# Mutating a nanobody against a Eubacterium DUF1659 protein

The target was a DUF1659 domain-containing protein from Eubacterium.

Target sequence: MAVEETKKDTKLKVTVNHGEKLGKIERSSKSYGDVDHEATKEQLRSAYKHITGMQEPIGEGCERVTTSDITEIV

Starting nanobody, numbered sequentially along the chain: EVQLVESGGGLVQPGGSLTLSCAASGFTFSSSNDAWYRQAPGKKRELVAYISSSGSTLYMKSVKGRFTISRDNAKNSVYLQMNSLRAEDTAVYYCAALDTLTGRGYWGQGTLVTVSS

A model of the two together, with the target as the first chain:
């Protein structure tokens, strides 16, 4: 009886720094999907650079987040 | 002078299709990373689809399977094929390019897409 992992989605998570407001650093994160499961770290970093380069907040995080189903093959 | 000129917007019924085009000039298009964004009335501008200079793509969940981004370096152009359009796709669509040689980002003027019965 075989068990398979099937990738459901892969997301690029981007965290940015909005700068200091009222003495506090403000950060936010946004996840972009669906990214090709076989995307390389270079391809993901390139998309991250585009996203942060088109906006004023400074990029502070570039993460891959993958969700998979673990199922039994009948 | 750098220009991004969008075209192909218009009025379409739900379930219809449109092709958006973005013609680029004034920078090295073949090394740019490009995207389509959209802004609906009263909402923030949001990423729709991304394509790298090498053709790697990323889509928002809401458009994946319905929209296809592509590029043609010979024509200095980026395209967005929009199929199975829905009322919630109504927005001004903007072409965006980041020139990786200079780090400079550029925006088009926008093209309106209206999906209404």
């Amino acid at each position: 009886m075989a068990v398979e992992e099937t990738k459901k989605d892969t997301k690029l998570k981007v965290t940015v720094n909005h700068g200091e407001k009222l003495g506090k650093i403000e950060r936010s994160s946004k996840s972009y999907g669906d990214v090709d499961h076989e995307a390389t770290k270079e391809q993901l970093r390139s998309a991250y650079k585009h996203i942060t380069g088109m906006q004023e907040p400074i990029g502070e995080g570039c993460e891959r987040v993958t969700t998979s189903d673990i199922t039994e093959i009948v | 002078e750098v220009q991004l000129v969008e075209s192909g917007g218009g009025l379409v019924q739900p379930g219809g299709s449109l092709t958006l085009s973005c013609a680029a000039s004034g920078f090295t298009f073949s090394s740019s990373n490009d995207a389509w964004y959209r802004q609906a009335p009263g909402k923030k501008r949001e990423l729709v689809a991304y394509i790298s200079s090498s053709g790697s793509t990323l889509y928002m969940k809401s458009v994946k399977g319905r929209f296809t981004i592509s590029r043609d370096n010979a024509k200095n152009s980026v395209y967005l094929q929009m199929n199975s359009l829905r009322a919630e796709d109504t927005a001004v669509y903007y072409c965006a390019a980041l020139d990786t040689l200079t780090g400079r980002g550029y925006w088009g003027q926008g093209t309106l897409v209206t999906v209404s019965s």

All structures and effects on binding described here were computed, not measured.

## Lysine in place of Asn33, aspartate in place of Gly105

The binder's Asn33, in CDR1, made a backbone hydrogen bond to target His50, while Gly105 in CDR3 grazed target Met54. When modeled together, these mutations appeared to impair binding. No reliable pose emerged, and neither could be blamed alone. The starting design remained the parent sequence.

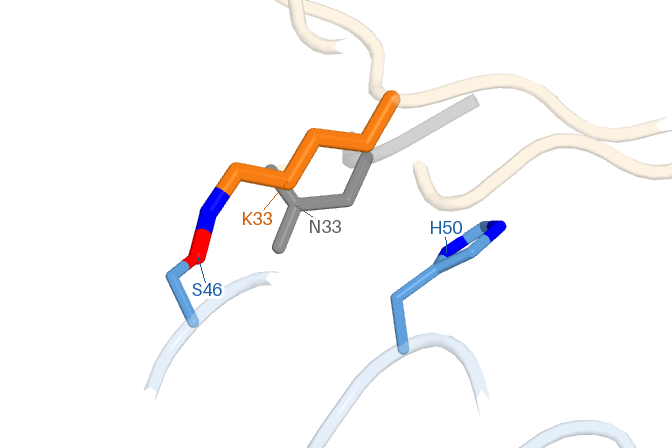
Lysine in place of Asn33 near target Ser46 and His50, with the old side chain gray, the new one orange and target residues blue. These views use one predicted model apiece and draw its polar contacts as dashes; the description keeps to bonds found in a majority of the models.

## Phenylalanine in place of Asn33

Consider an aromatic ring in place of binder Asn33, the hydrogen-bonding partner of target His50: it left predicted binding about the same. Phenylalanine kept the backbone bond and lay against target Ser46, Lys49 and His50, but binder Leu98 lost target Met54, perhaps offsetting the gain. It was not kept.

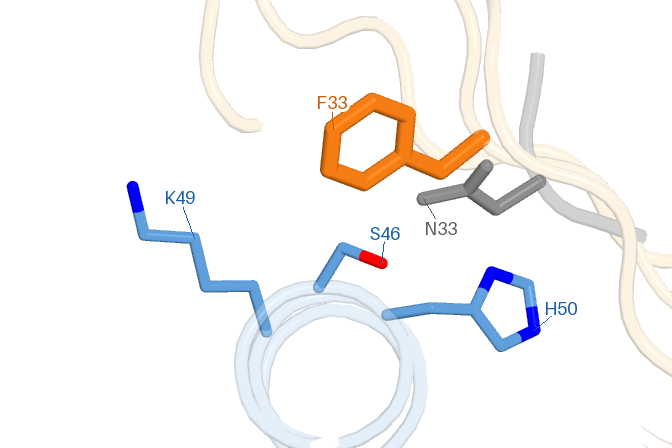
Phenylalanine in place of Asn33, with target Ser46, Lys49 and His50.

## Alanine in place of Tyr50, phenylalanine in place of Leu98

Binder Tyr50, in CDR2, hydrogen-bonded to target Ser46 and rested on Ala47 and His50. Leu98, in CDR3, touched target His50, Gly53 and Met54. The model suggested that this double mutant had lower affinity, and it was dropped. Removing the tyrosine ring may have left a gap, but no dependable pose confirmed this, and phenylalanine could also have been responsible.

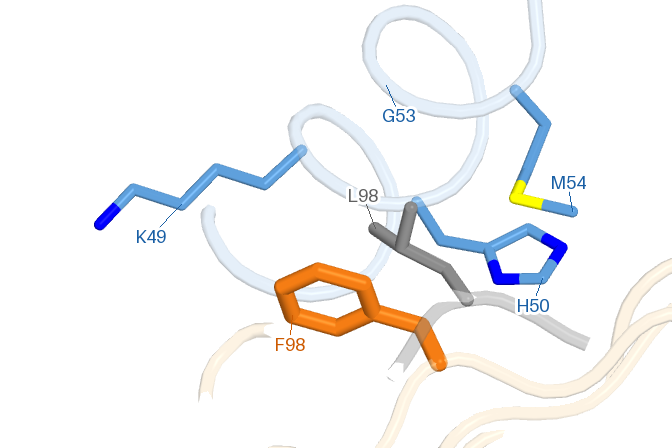
Phenylalanine in place of Leu98, with target Lys49, His50, Gly53 and Met54.

## Leucine in place of Asn33

Here leucine was modeled in place of binder Asn33, with its backbone bond to target His50, and it appeared to enhance binding. Leucine preserved that bond and nestled against target Lys49 and His50, while binder Leu98 traded target His50 for Lys49. A branched hydrocarbon probably suited lysine's nonpolar stem and histidine's ring. This mutant became the parent sequence.

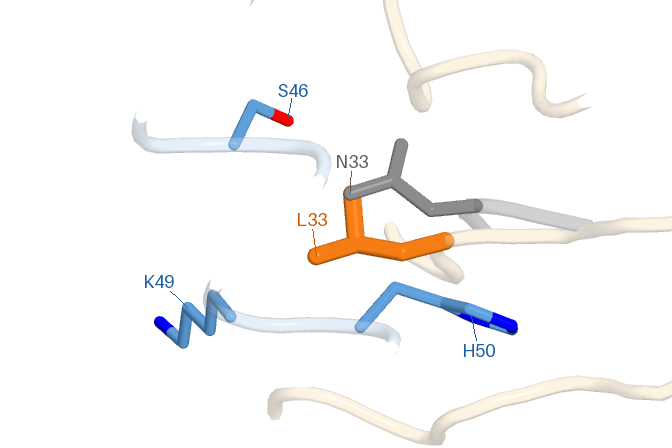
Leucine in place of Asn33, with target Ser46, Lys49 and His50.

## Methionine in place of Ala35, aspartate in place of Ser56

Ala35 in CDR1 sat against target His50, and Ser56 in CDR2 against target Gln43. Taken together, these mutations made predicted binding far worse and were discarded. No convincing pose was found. Crowding by methionine or a poorly placed charge on aspartate could have been the cause.

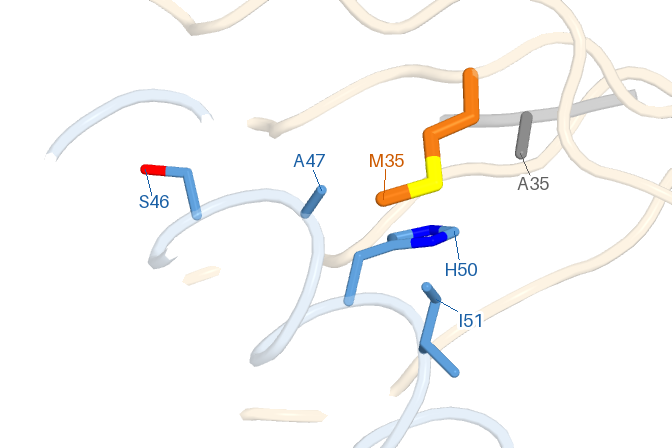
Methionine in place of Ala35, with target Ser46, Ala47, His50 and Ile51.

## Threonine in place of Ser56

This mutation added a methyl group where binder Ser56 met target Gln43. The model put affinity higher than before, and Thr56 joined Leu33 in the parent sequence.

Threonine still touched Gln43, while binder Thr57 gained a backbone hydrogen bond to it and binder Leu58 reached target Leu44 and Ala47. Binder Leu47 and Met60 lost target Tyr32, and binder Leu98 lost target Lys49. Threonine's branching favors extended backbones, so it may have steadied CDR2 against the target helix.

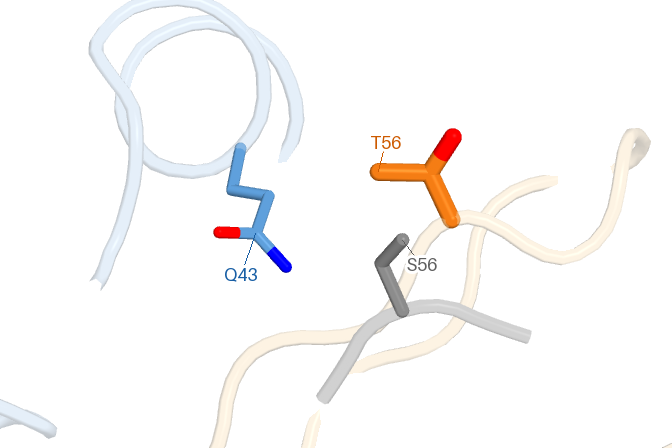
Threonine in place of Ser56, with target Gln43.

## Lysine in place of Gly105

Binder Gly105 only brushed target Met54. Lysine was modeled there, and it appeared to impair binding severely, so glycine stayed. The mutant had no trustworthy pose, but a long, charged side chain plausibly fitted poorly beside nonpolar methionine.

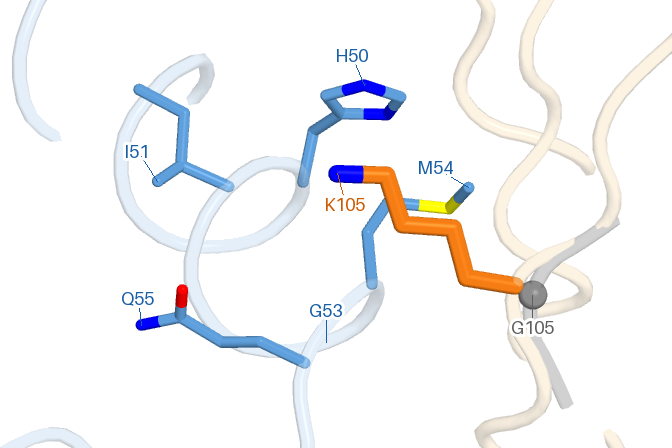
Lysine in place of Gly105, laid onto the parent's pose, with target His50, Ile51, Gly53, Met54 and Gln55.

## Tyrosine in place of Leu98, lysine in place of Gly105

Consider the same lysine near target Met54, paired with tyrosine in place of binder Leu98, which by then rested on target Gly53. Predicted binding was far worse than the parent's, and neither mutation was kept. Lys105 lay against target Gly53 and Met54, while Tyr98 scarcely reached target Lys49 and His50. Lysine may have occupied a patch better served by leucine.

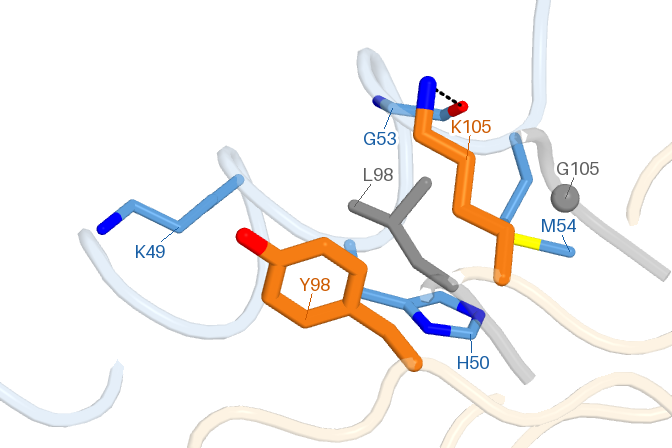
Tyrosine in place of Leu98 and lysine in place of Gly105, with target Lys49, His50, Gly53 and Met54.

## Asparagine in place of Leu33

Binder Leu33 leaned on target Lys49 and His50, with a backbone bond to the latter. The model suggested that restoring asparagine lowered affinity. Only the bond survived at that position, and losses elsewhere included the backbone hydrogen bond between binder Tyr59 and target Asp36. Leucine's packing seemed to matter, and it stayed.

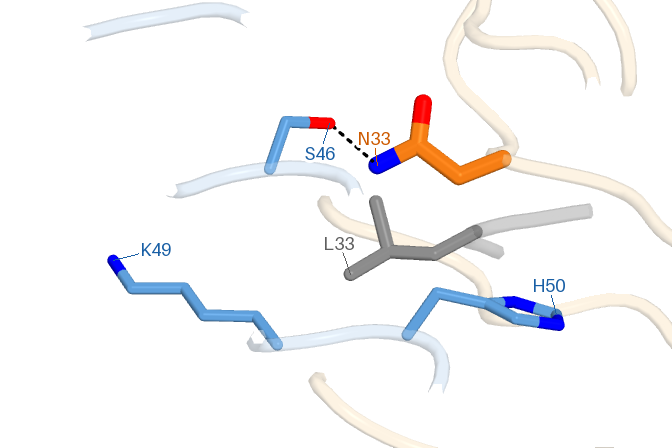
Asparagine in place of Leu33, with target Ser46, Lys49 and His50.

## Threonine in place of Leu33

Modeled next was a shorter, polar side chain where binder Leu33 met target Lys49 and His50. It appeared to impair binding greatly and was rejected. Threonine hydrogen-bonded to and touched His50 but missed Lys49. The pose shifted, separating binder Tyr37 from target His50, possibly because threonine competed for that histidine.

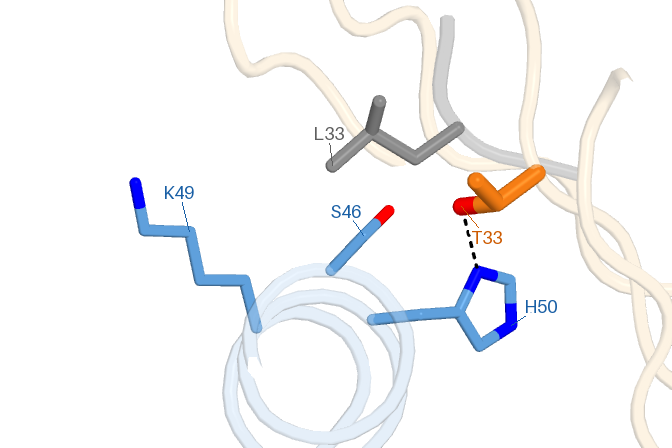
Threonine in place of Leu33, with target Ser46, Lys49 and His50.

## Glutamine in place of Ala35

Take glutamine in place of binder Ala35, whose methyl group touched target His50: predicted binding became far worse, and alanine stayed. There was no credible pose to inspect, but lack of room would fit both this result and the earlier methionine-containing mutant.

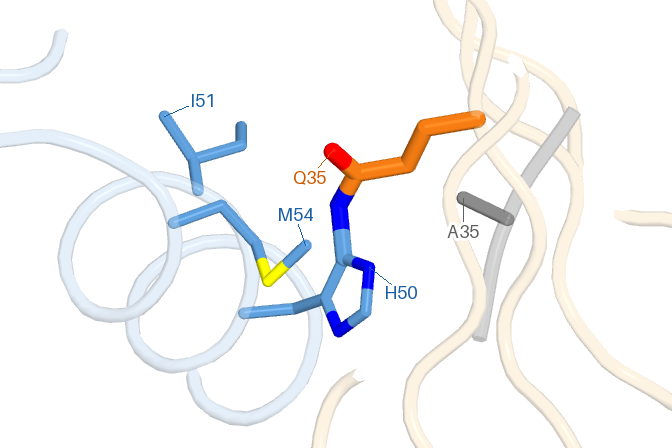
Glutamine in place of Ala35, with target His50, Ile51 and Met54.

## Aspartate in place of Ser52

Ser52 in CDR2 made only glancing contact with target Ser46. With aspartate there, computed affinity fell, so serine was retained. Aspartate merely skimmed target Gln43 and Ser46, while binder Leu58 lost target Ala47 and binder Tyr59 lost its bond to target Asp36. An unpartnered charge may have unsettled the loop.

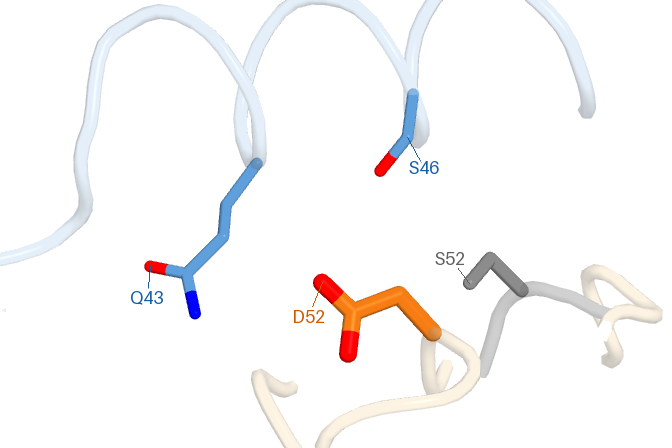
Aspartate in place of Ser52, with target Gln43 and Ser46.

## Leucine in place of Asp34

Asp34 in CDR1 hardly reached target His50. Modeling leucine there appeared to impair binding, and the parent sequence stood. Leucine's contact was equally faint, so local interactions did not explain the result, although binder Tyr59 again lost its bond to target Asp36.

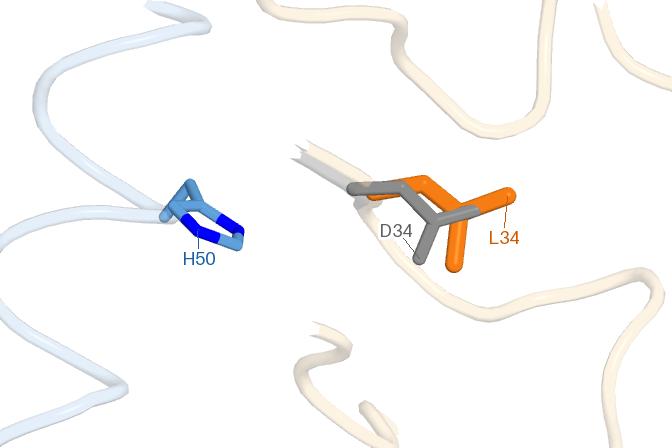
Leucine in place of binder Asp34, with target His50.

## Histidine in place of Tyr50, valine in place of Leu98

Binder Tyr50 hydrogen-bonded to the backbone and side chain of target Ser46 and covered Ser46, Ala47 and His50. Binder Leu98 touched target Gly53. Consider both made smaller: the pair improved predicted binding and entered the parent sequence.

The binder's new histidine kept all of tyrosine's contacts, and valine met target His50, Gly53 and Met54. Binder Thr56 also gained target Ser46, and binder Leu58 target Gln43. Compact side chains may have allowed a closer fit, though neither mutation was tested alone.

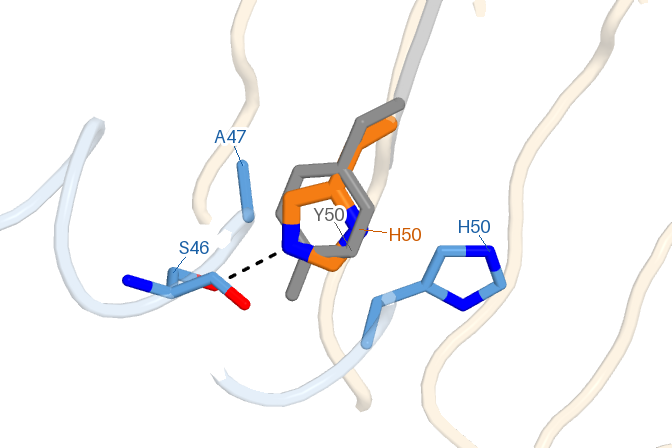
Histidine in place of binder Tyr50, with target Ser46, Ala47 and His50.

## Glutamine in place of Ala35, alongside binder His50 and Val98

Binder Ala35 still rested on target His50 in the updated parent sequence. The model suggested that glutamine left affinity far lower, and it was discarded. It hydrogen-bonded to target His50 and the backbone of Ala47, but binder Tyr37 lost its bond and packing with that histidine. The new bonds probably could not repay the disruption caused by extra bulk.

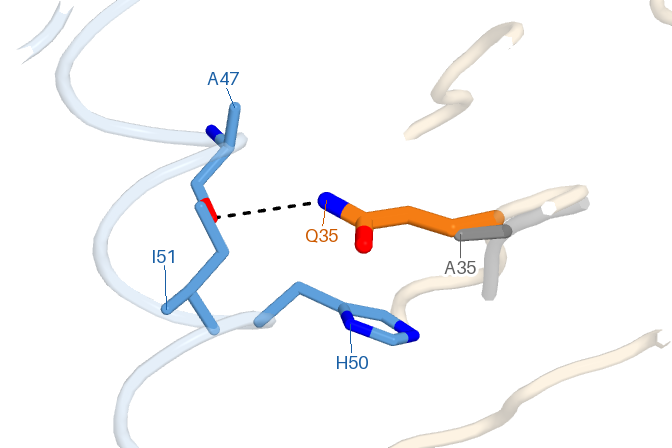
Glutamine in place of Ala35, with target Ala47, His50 and Ile51.

## Tyrosine in place of Leu58

Leu58 in CDR2 lay across target Gln43, Leu44 and Ala47. Tyrosine was modeled there and appeared to leave binding essentially unaffected. It held Leu44 and Ala47 but lost Gln43, while binder Leu47 gained target Ile51. The site seemed to tolerate a ring without benefiting from it, and leucine stayed.

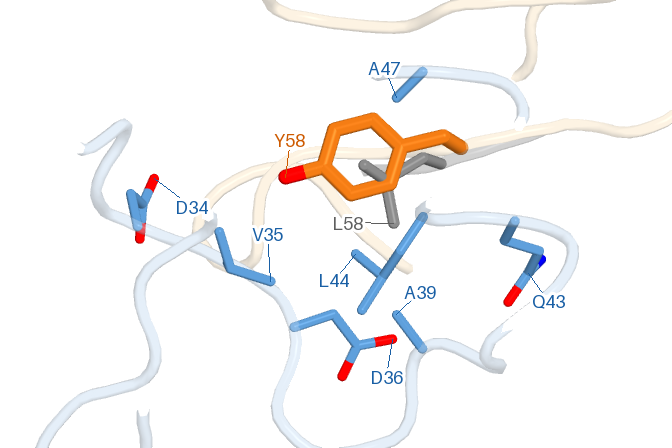
Tyrosine in place of Leu58, with target Asp34, Val35, Asp36, Ala39, Gln43, Leu44 and Ala47.

## Leu33, His50, Thr56 and Val98 together

The best design carried leucine in place of Asn33, histidine in place of Tyr50, threonine in place of Ser56 and valine in place of Leu98. Its predicted binding was far better than the starting nanobody's, with moderate confidence in the modeled interface.

Final sequence: EVQLVESGGGLVQPGGSLTLSCAASGFTFSSSLDAWYRQAPGKKRELVAHISSSGTTLYMKSVKGRFTISRDNAKNSVYLQMNSLRAEDTAVYYCAAVDTLTGRGYWGQGTLVTVSS

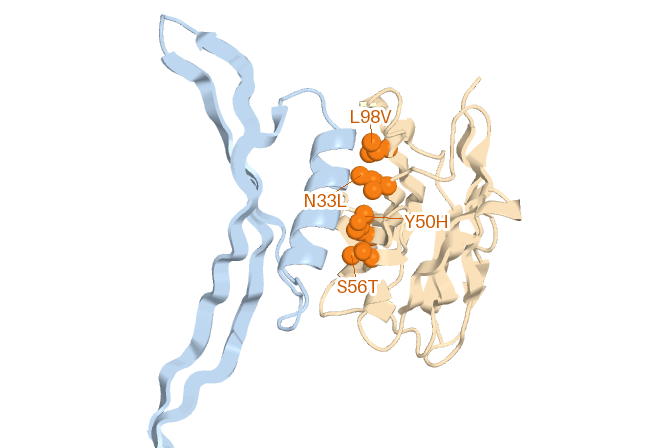
The whole final complex, with the target pale blue, the binder pale orange and side chains that differ from the start as orange spheres.

## What this target wants from a binder

The predictions favored close packing along the target's helical stretch from Gln43 to Met54, especially around His50. On the binder, that meant leucine at 33, a small alanine at 35 and Tyr37 free to hydrogen-bond to the target histidine. A hydrogen-bonding histidine at 50 and a compact, nonpolar valine at 98 were favored as a pair, with Ala96 and Trp107 helping to cover target Met54.

Near target Gln43, the predictions preferred threonine at binder position 56 and accepted leucine or tyrosine at 58. Binder residues 59 to 62 and Lys64 held the target loop from Asp34 to His37, with Tyr59's backbone bond and Lys64's salt bridge both engaging target Asp36.

The predictions argued against bulk at binder position 35, lysine at 105, short polar residues at 33, aspartate at 52 and leucine at 34. Added hydrogen bonds were no guarantee of a predicted gain when existing contacts with target His50 were lost.